Design review of a minibinder against Acidithiobacillus aldolase

Target sequence, from the aldolase: MSTTNLPEEGVTKFTLHWEHAAAPRQAEIATLQDWRDVLFARQLIGADPQRYGGIGFGNVSCRSPQGFLISATQTGALQTLTTAHFCTVTDWNIAGNQIHARGPQAPSSEALSHAACYAAHPDIHWVFHVHSPVLWQAAERLAIAATPLDAEYGTPAMAEAISDIVQGARLPLLLQMAGHEDGIIAAGQTAAQCGTLLLEAVQKAQLSSALRR

Starting binder, 94 residues: SFEEDAIAFAEVLPEAIRELVMALEAKGNNKAVKFLAQEMGKIWNRFLAAVEGTDAEEVEDEDSDLTEEEQEEVREAFRKLIEEKLEERLKKLQ

Here is the predicted structure of the unmutated complex.
């Protein structure tokens, strides 16, 4: 029996090896927290009762000495995150569909996609994943690089597709997750690069849509 | 024309944001970066609503960690940058 229409947002599909541990220090997450607040205010991270079964969406991460810091699973609907809502991914195996993490809560269900960016491009220090229907629908028109349609949410195929786009690319970069409705990733050397690239792209898509009417 | 003016503003606004955000982040002033990004979202929403002929979507403000004086300094720097870039763009159209 196939259930191809069920919402998959927020569902963890990788094998998780999670060690419960202390939260990161505030100084370690302050910039992630601030940019996430901006993205939440712009409805690029959040929850919508009318979409994705009401499940929260969006997650942010940055490189750390042990791997990368990432927002925890099921935190998209929270207006502001605290240190308790971040954990560290310390190891991963994309082909084996595995994530190793430490922290007060489990990492985002999309942690493998973030790992793909960091593994494929050593200069990437920040990865922001958001949902933007207007930008996602405009991605081809705006010449934004896209994953294949058959690369599904939270799978090794998605992570491999992201790696192919990201490897050797100029930073900052933006990509459309074509197999993940509304899904967009921005990656860059600084948080500001990621954040401003996302905001500018959404604005271009919004204006383009408004002028076409 | 209104459409030409709208396009010029839409091109200038992200450019100015990027320049100021990058400068502020390079100095470690993340509070100002966050404030600027939030303020520009509000300006963009009003602009987009004008283009669409609709009312701007109300977005709840988050409290700023900046003092009122610091907020005004950021707003003034941004306003000045926007004005400079718009003047450059309008000269090219003549």
């Amino acid at each position: 029996m196939s259930t191809t229409n069920l919402p998959e947002e927020g569902v963890t599909k990788f094998t998780l090896h999670w060690e419960h541990a202390a939260a990161p220090r505030q100084a370690e997450i302050a910039t992630l927290q601030d940019w996430r607040d901006v993205l939440f205010a712009r409805q690029l991270i959040g929850a919508d009762p009318q979409r994705y079964g009401g499940i929260g969406f969006g997650n942010v991460s940055c490189r750390s000495p042990q791997g990368f810091l990432i927002s925890a699973t099921q935190t998209g609907a929270l207006q502001t995150l605290t240190t308790a809502h971040f954990c560290t991914v310390t190891d991963w195996n994309i082909a084996g569909n595995q994530i190793h993490a430490r922290g007060p809560q489990a990492p985002s269900s999309e942690a493998l996609s973030h790992a793909a960016c960091y593994a494929a491009h050593p200069d990437i220090h920040w990865v922001f994943h958001v949902h933007s229907p207007v930008l996602w629908q405009a991605a081809e028109r705006l010449a934004i690089a896209a994953t294949p349609l058959d690369a599904e949410y939270g799978t090794p195929a998605m992570a491999e597709a992201i790696s192919d786009i990201v490897q050797g690319a100029r930073l900052p970069l933006l990509l459309q997750m074509a197999g993940h409705e509304d899904g967009i990733i921005a990656a860059g050397q600084t948080a500001a690069q990621c954040g401003t690239l996302l905001l500018e792209a959404v604005q271009k898509a919004q204006l383009s849509s408004a002028l076409r009417r | 024309s209104f459409e030409e003016d709208a396009i010029a503003f839409a091109e200038v606004l992200p450019e100015a944001i990027r320049e100021l955000v990058m400068a502020l982040e390079a100095k470690g002033n993340n509070k100002a970066v966050k404030f600027l990004a939030q303020e520009m979202g509000k300006i963009w929403n009003r602009f987009l609503a004008a283009v669409e002929g609709t009312d701007a979507e109300e977005v709840e403000d988050e409290d700023s960690d900046l003092t009122e004086e610091e907020q005004e300094e950021v707003r003034e720097a941004f306003r000045k940058l926007i004005e400079e870039k718009l003047e450059e763009r309008l000269k090219k159209l003549q």

The site is a mostly helical surface formed by two stretches of the target, T31 to Q43 and T190 to R213. It mixes hydrophobic side chains (W35, V38, L199, L207) with charged ones (D34, D37, R42, E200). Binder helix 1 lies along target A192 to E200, while helix 2 runs from target T31 across to L207 and A210. Every structure and binding outcome here is computed, not measured.

1. The binder is changed by V21I, on helix 1, with no net effect on predicted binding. Valine rests against target T196, and the larger isoleucine also reaches target W35, as binder A37 now does. The added contact brings no evident benefit, and the starting design remains the running best.

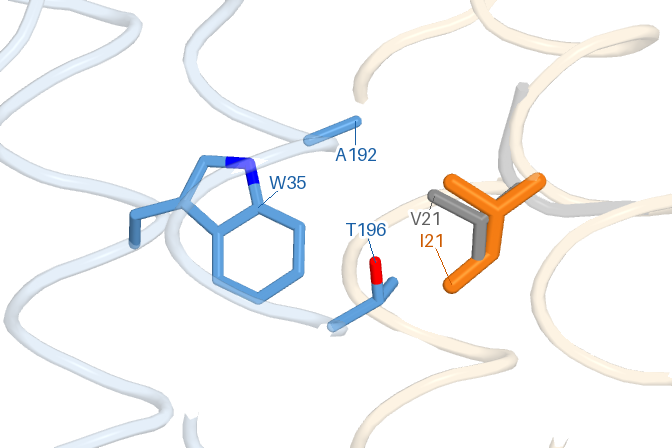
V21I beside target W35, A192 and T196, with the old side chain gray, the new one orange and target residues blue. Dashes in these pictures mark polar contacts in a single prediction; the text goes by what most predictions agree on, which may be fewer bonds.

2. In the M40E mutant, predicted recognition of the target is greatly improved over the running best. Methionine at this helix 2 position has no consistent partner, whereas glutamate forms a salt bridge with target R42 and a hydrogen bond to target Q203. Tying into both stretches of the site probably explains the gain, despite binder M22 losing its packing against target A192. M40E is carried forward.

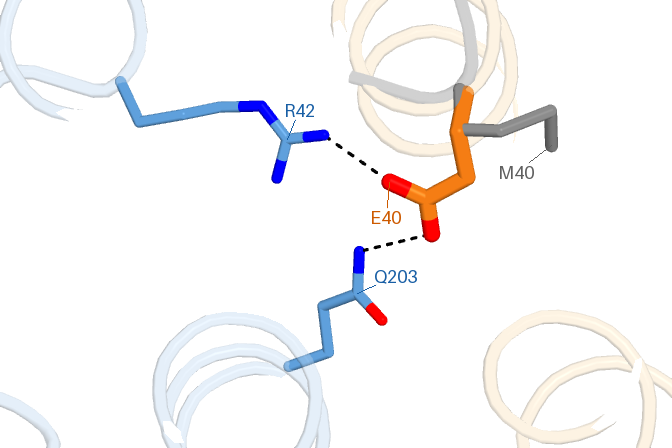
M40E with target R42 and Q203.

3. For the binder in complex with the target, E25W is predicted to be a strongly affinity-reducing change. On helix 1, glutamate sits against target A192 and hydrogen-bonds to its backbone. Tryptophan contacts target T31, W35, A191 and A192 but loses that bond. A carboxylate suits the exposed backbone amides at the start of a helix, and broader packing apparently cannot replace it. E25 stays.

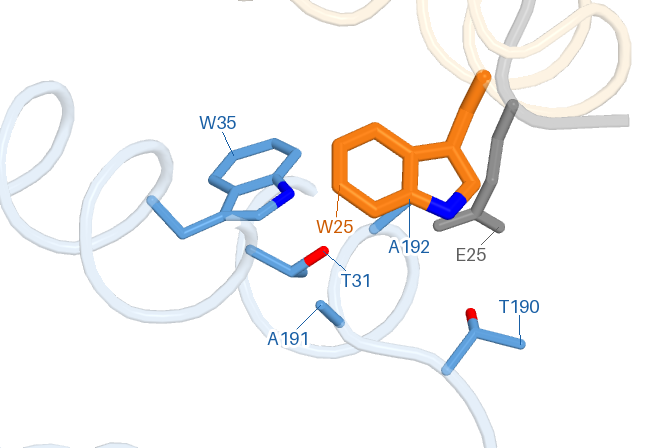
E25W with target T31, W35, T190, A191 and A192.

4. The binder is changed by L48S, on helix 2, and what follows is a large impairment of predicted binding. Leucine lies against target Q206, while the small, polar serine makes no lasting contact. Lost packing is the likely cause, perhaps compounded by serine's lower helix propensity. L48 stays.

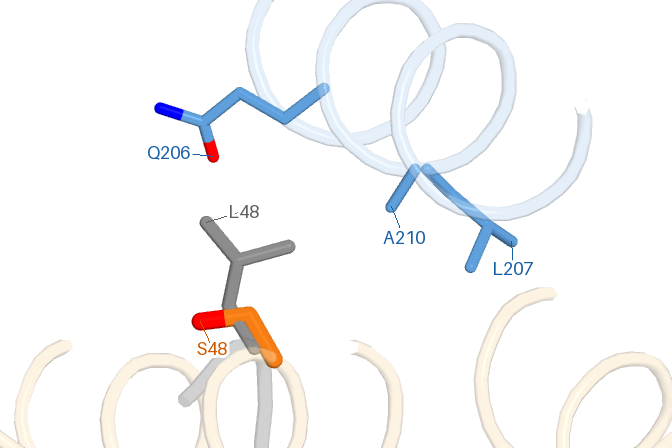
L48S with target Q206, L207 and A210.

5. In the E40F mutant, modelled recognition is far poorer than in the running best. Phenylalanine leans on target L199 and Q203, but gives up the salt bridge to R42 and the hydrogen bond to Q203. Nonpolar contact seems a poor exchange for those interactions, and the binder keeps E40.

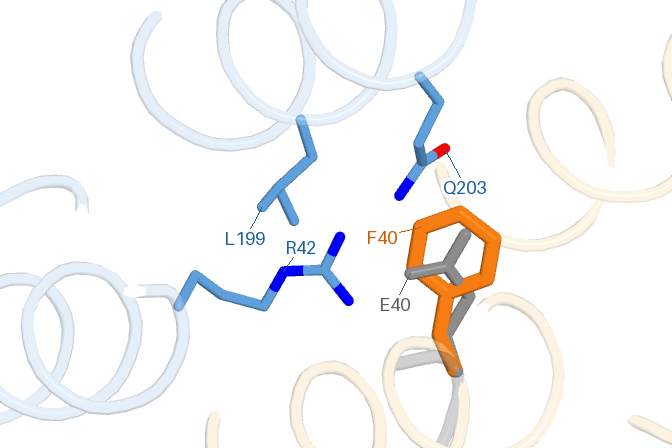
E40F with target R42, L199 and Q203.

6. In the complex, G41Y is predicted to be an affinity-enhancing change. Glycine on helix 2 only grazes target R42, whereas tyrosine packs against it. The ring may help hold the arginine that binder E40 pairs with, and replacing glycine may also steady the helix. Although binder W44 loses contact with target L207, G41Y joins M40E in the running best.

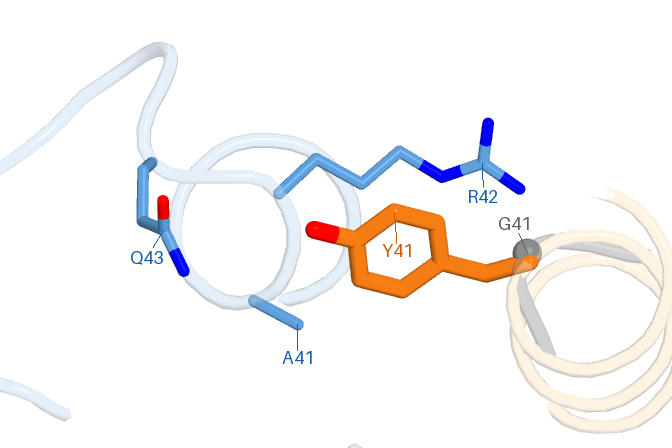
G41Y with target A41, R42 and Q43.

7. The binder is changed by V51I, with no net effect on computed binding. Valine on helix 2 rests on target L207, while isoleucine only brushes target A210 and L211. This end of the interface appears to tolerate either branched side chain, and V51 stays.

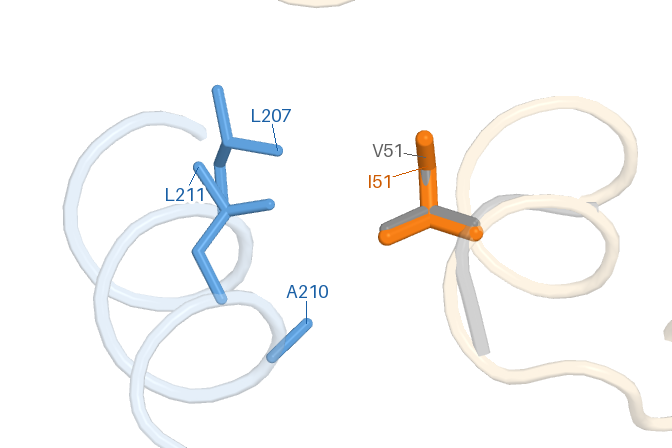
V51I with target L207, A210 and L211.

8. In the E40M mutant, predicted recognition is far poorer than in the running best. The restored methionine touches target L199, and binder W44 regains target L207, but the polar links to target R42 and Q203 disappear. They seem to matter even with binder Y41 present, so E40 is retained.

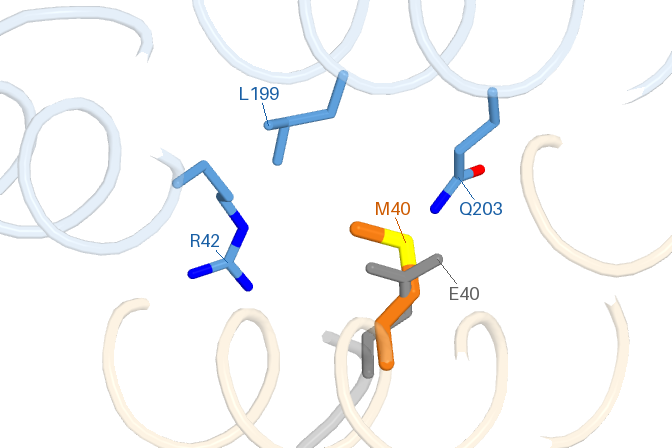
E40M with target R42, L199 and Q203.

9. For the modelled complex, E52L is an affinity-neutral change. Both side chains reach from helix 2 to target A210, but only glutamate forms a salt bridge with target R213. That pair may be worth little because it lies at the edge of the site, where water can screen the charges. E52 stays.

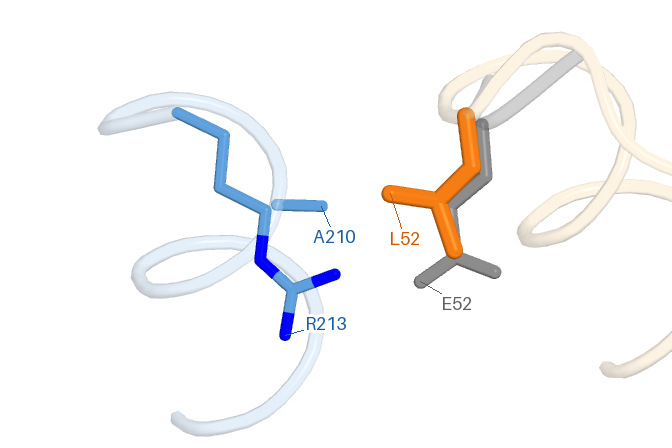
E52L with target A210 and R213.

10. The binder is changed by I7V/M22Q, both on helix 1, and predicted binding is about the same. Isoleucine skims target L207 and L211, and valine only L211. Methionine and glutamine each make marginal contact with target A192 and Q193. Both positions look peripheral, though the paired edit does not separate their effects. Neither edit is kept.

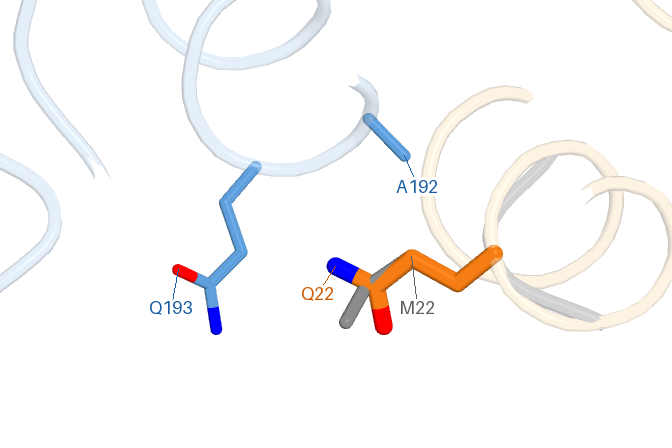
M22Q with target A192 and Q193.

11. In the E40D mutant, predicted recognition is about equal to that of the running best. Aspartate is shorter, yet keeps the salt bridge to target R42 and the hydrogen bond to target Q203, while binder W44 regains target L207. The carboxylate appears to matter more than its exact reach. E40 remains.

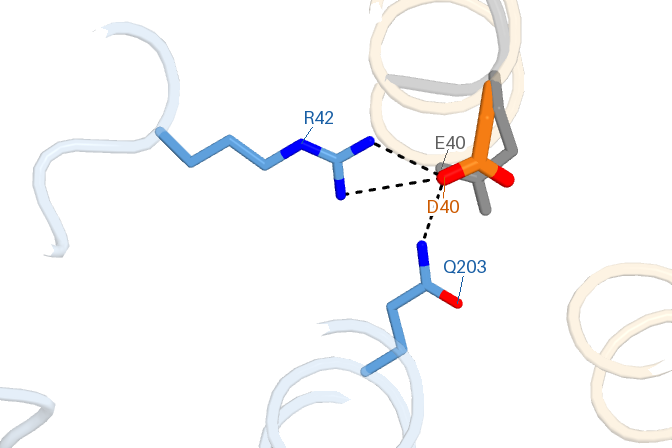
E40D with target R42 and Q203.

12. In the complex, L48M is expected to be an affinity-neutral change. Methionine preserves leucine's contact with target Q206 and adds target L207, while binder E52 loses its salt bridge to target R213. Set beside the serine result, this suggests that position 48 needs a sizeable hydrophobic side chain, with some latitude in shape. L48 stays.

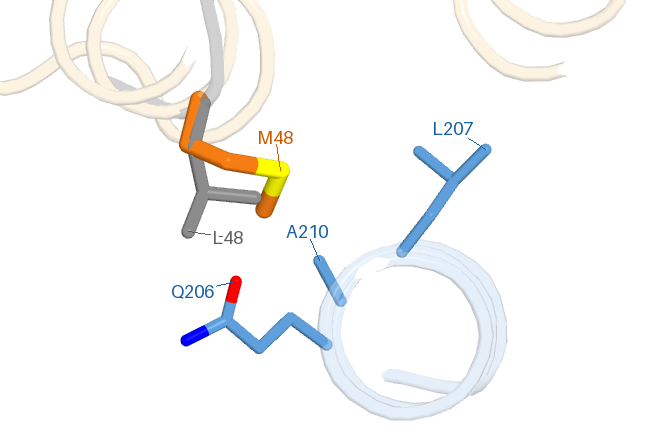
L48M with target Q206, L207 and A210.

13. The binder is changed by E40Q, and what follows for predicted binding is impairment. Glutamine hydrogen-bonds to target R42 and Q203 but lacks the charge for glutamate's salt bridge. The loss is smaller than with phenylalanine or methionine, suggesting that hydrogen bonds supply part of the benefit and charge adds more. Binder W44 again picks up target L207, but E40 is kept.

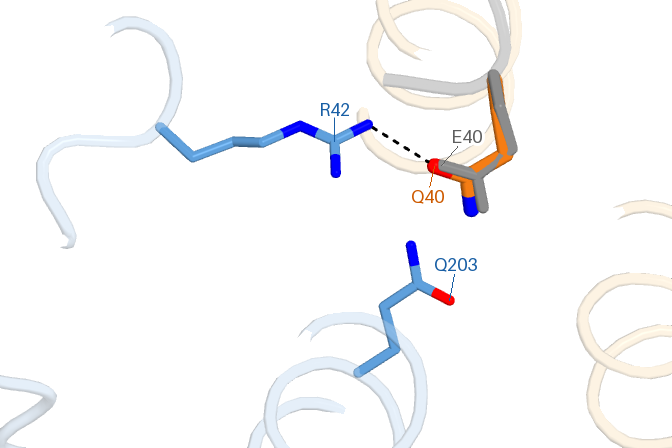
E40Q with target R42 and Q203.

14. In the I17F/V21A mutant, predicted recognition is improved over the running best. Binder I17 has no stable contact, whereas phenylalanine settles against target T196 and L199. One turn along helix 1, V21 by now contacts target W35, A192 and T196, and alanine only grazes the latter two. Binder E25 also trades a hydrogen bond to target W35 for one to T190, and loses packing against target A191. The smaller residue may make room for the ring, but neither edit is tested alone, so the credit belongs to the pair. Both are carried forward.

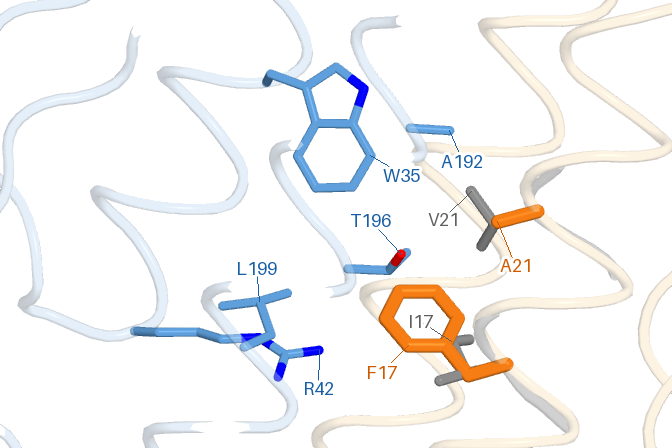
I17F/V21A with target W35, R42, A192, T196 and L199.

15. For the modelled complex, M22E is an affinity-neutral change. Methionine rests against target Q193, while glutamate only brushes target A192 and Q193 and gains no salt bridge. Binder E25 loses its hydrogen bond to the backbone of target A191 at no evident cost, which the contacts do not explain. M22 stays.

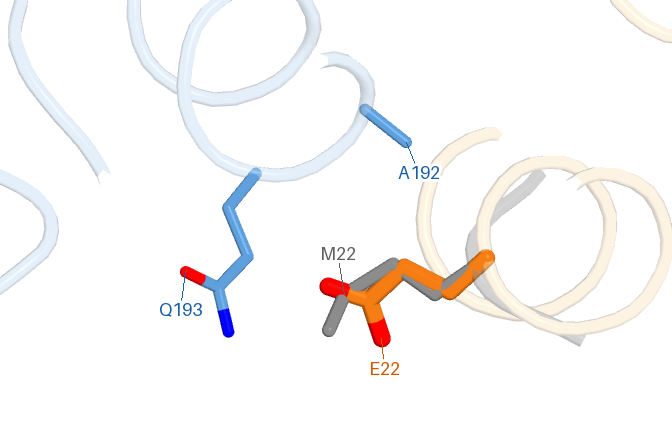
M22E with target A192 and Q193.

The best design overall is I17F/V21A/M40E/G41Y. It is predicted to bind far better than the start, and its interface is modelled with confidence.

Final sequence: SFEEDAIAFAEVLPEAFRELAMALEAKGNNKAVKFLAQEEYKIWNRFLAAVEGTDAEEVEDEDSDLTEEEQEEVREAFRKLIEEKLEERLKKLQ

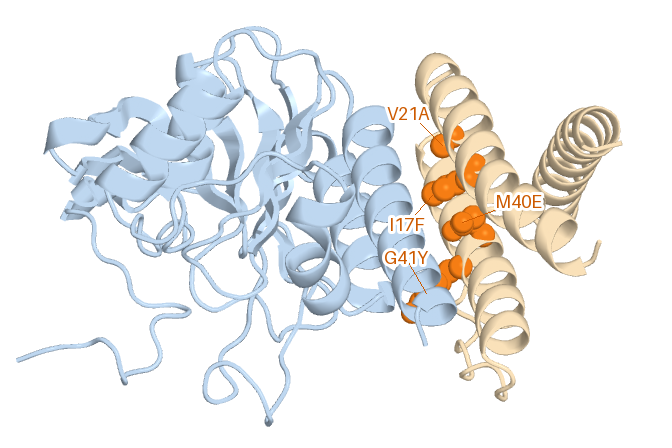
The final complex, with the target pale blue, the binder pale orange and the side chains of I17F/V21A/M40E/G41Y as orange spheres.

The predictions most clearly favor a carboxylate at binder position 40, either glutamate or aspartate, linking target R42 and Q203. They also favor tyrosine over glycine at 41, against the same arginine, and leucine or methionine at 48, against target Q206. On helix 1 they favor glutamate at 25, bonding to target T190 and the backbone of A191 and A192, and phenylalanine at 17, over target T196 and L199, paired with alanine at 21.

The final model also has salt bridges from binder R18 to target E200, binder K31 to target D34, and binder K34 to target D34 and D37. Binder P14, V33, A37, W44 and F47 add packing, but none of these positions is varied, so their worth is untested. The edits tried at binder 7, 22, 51 and 52 make little predicted difference. The predictions argue against an uncharged side chain at 40, especially a hydrophobic one, against tryptophan at 25, and against a small polar residue such as serine at 48.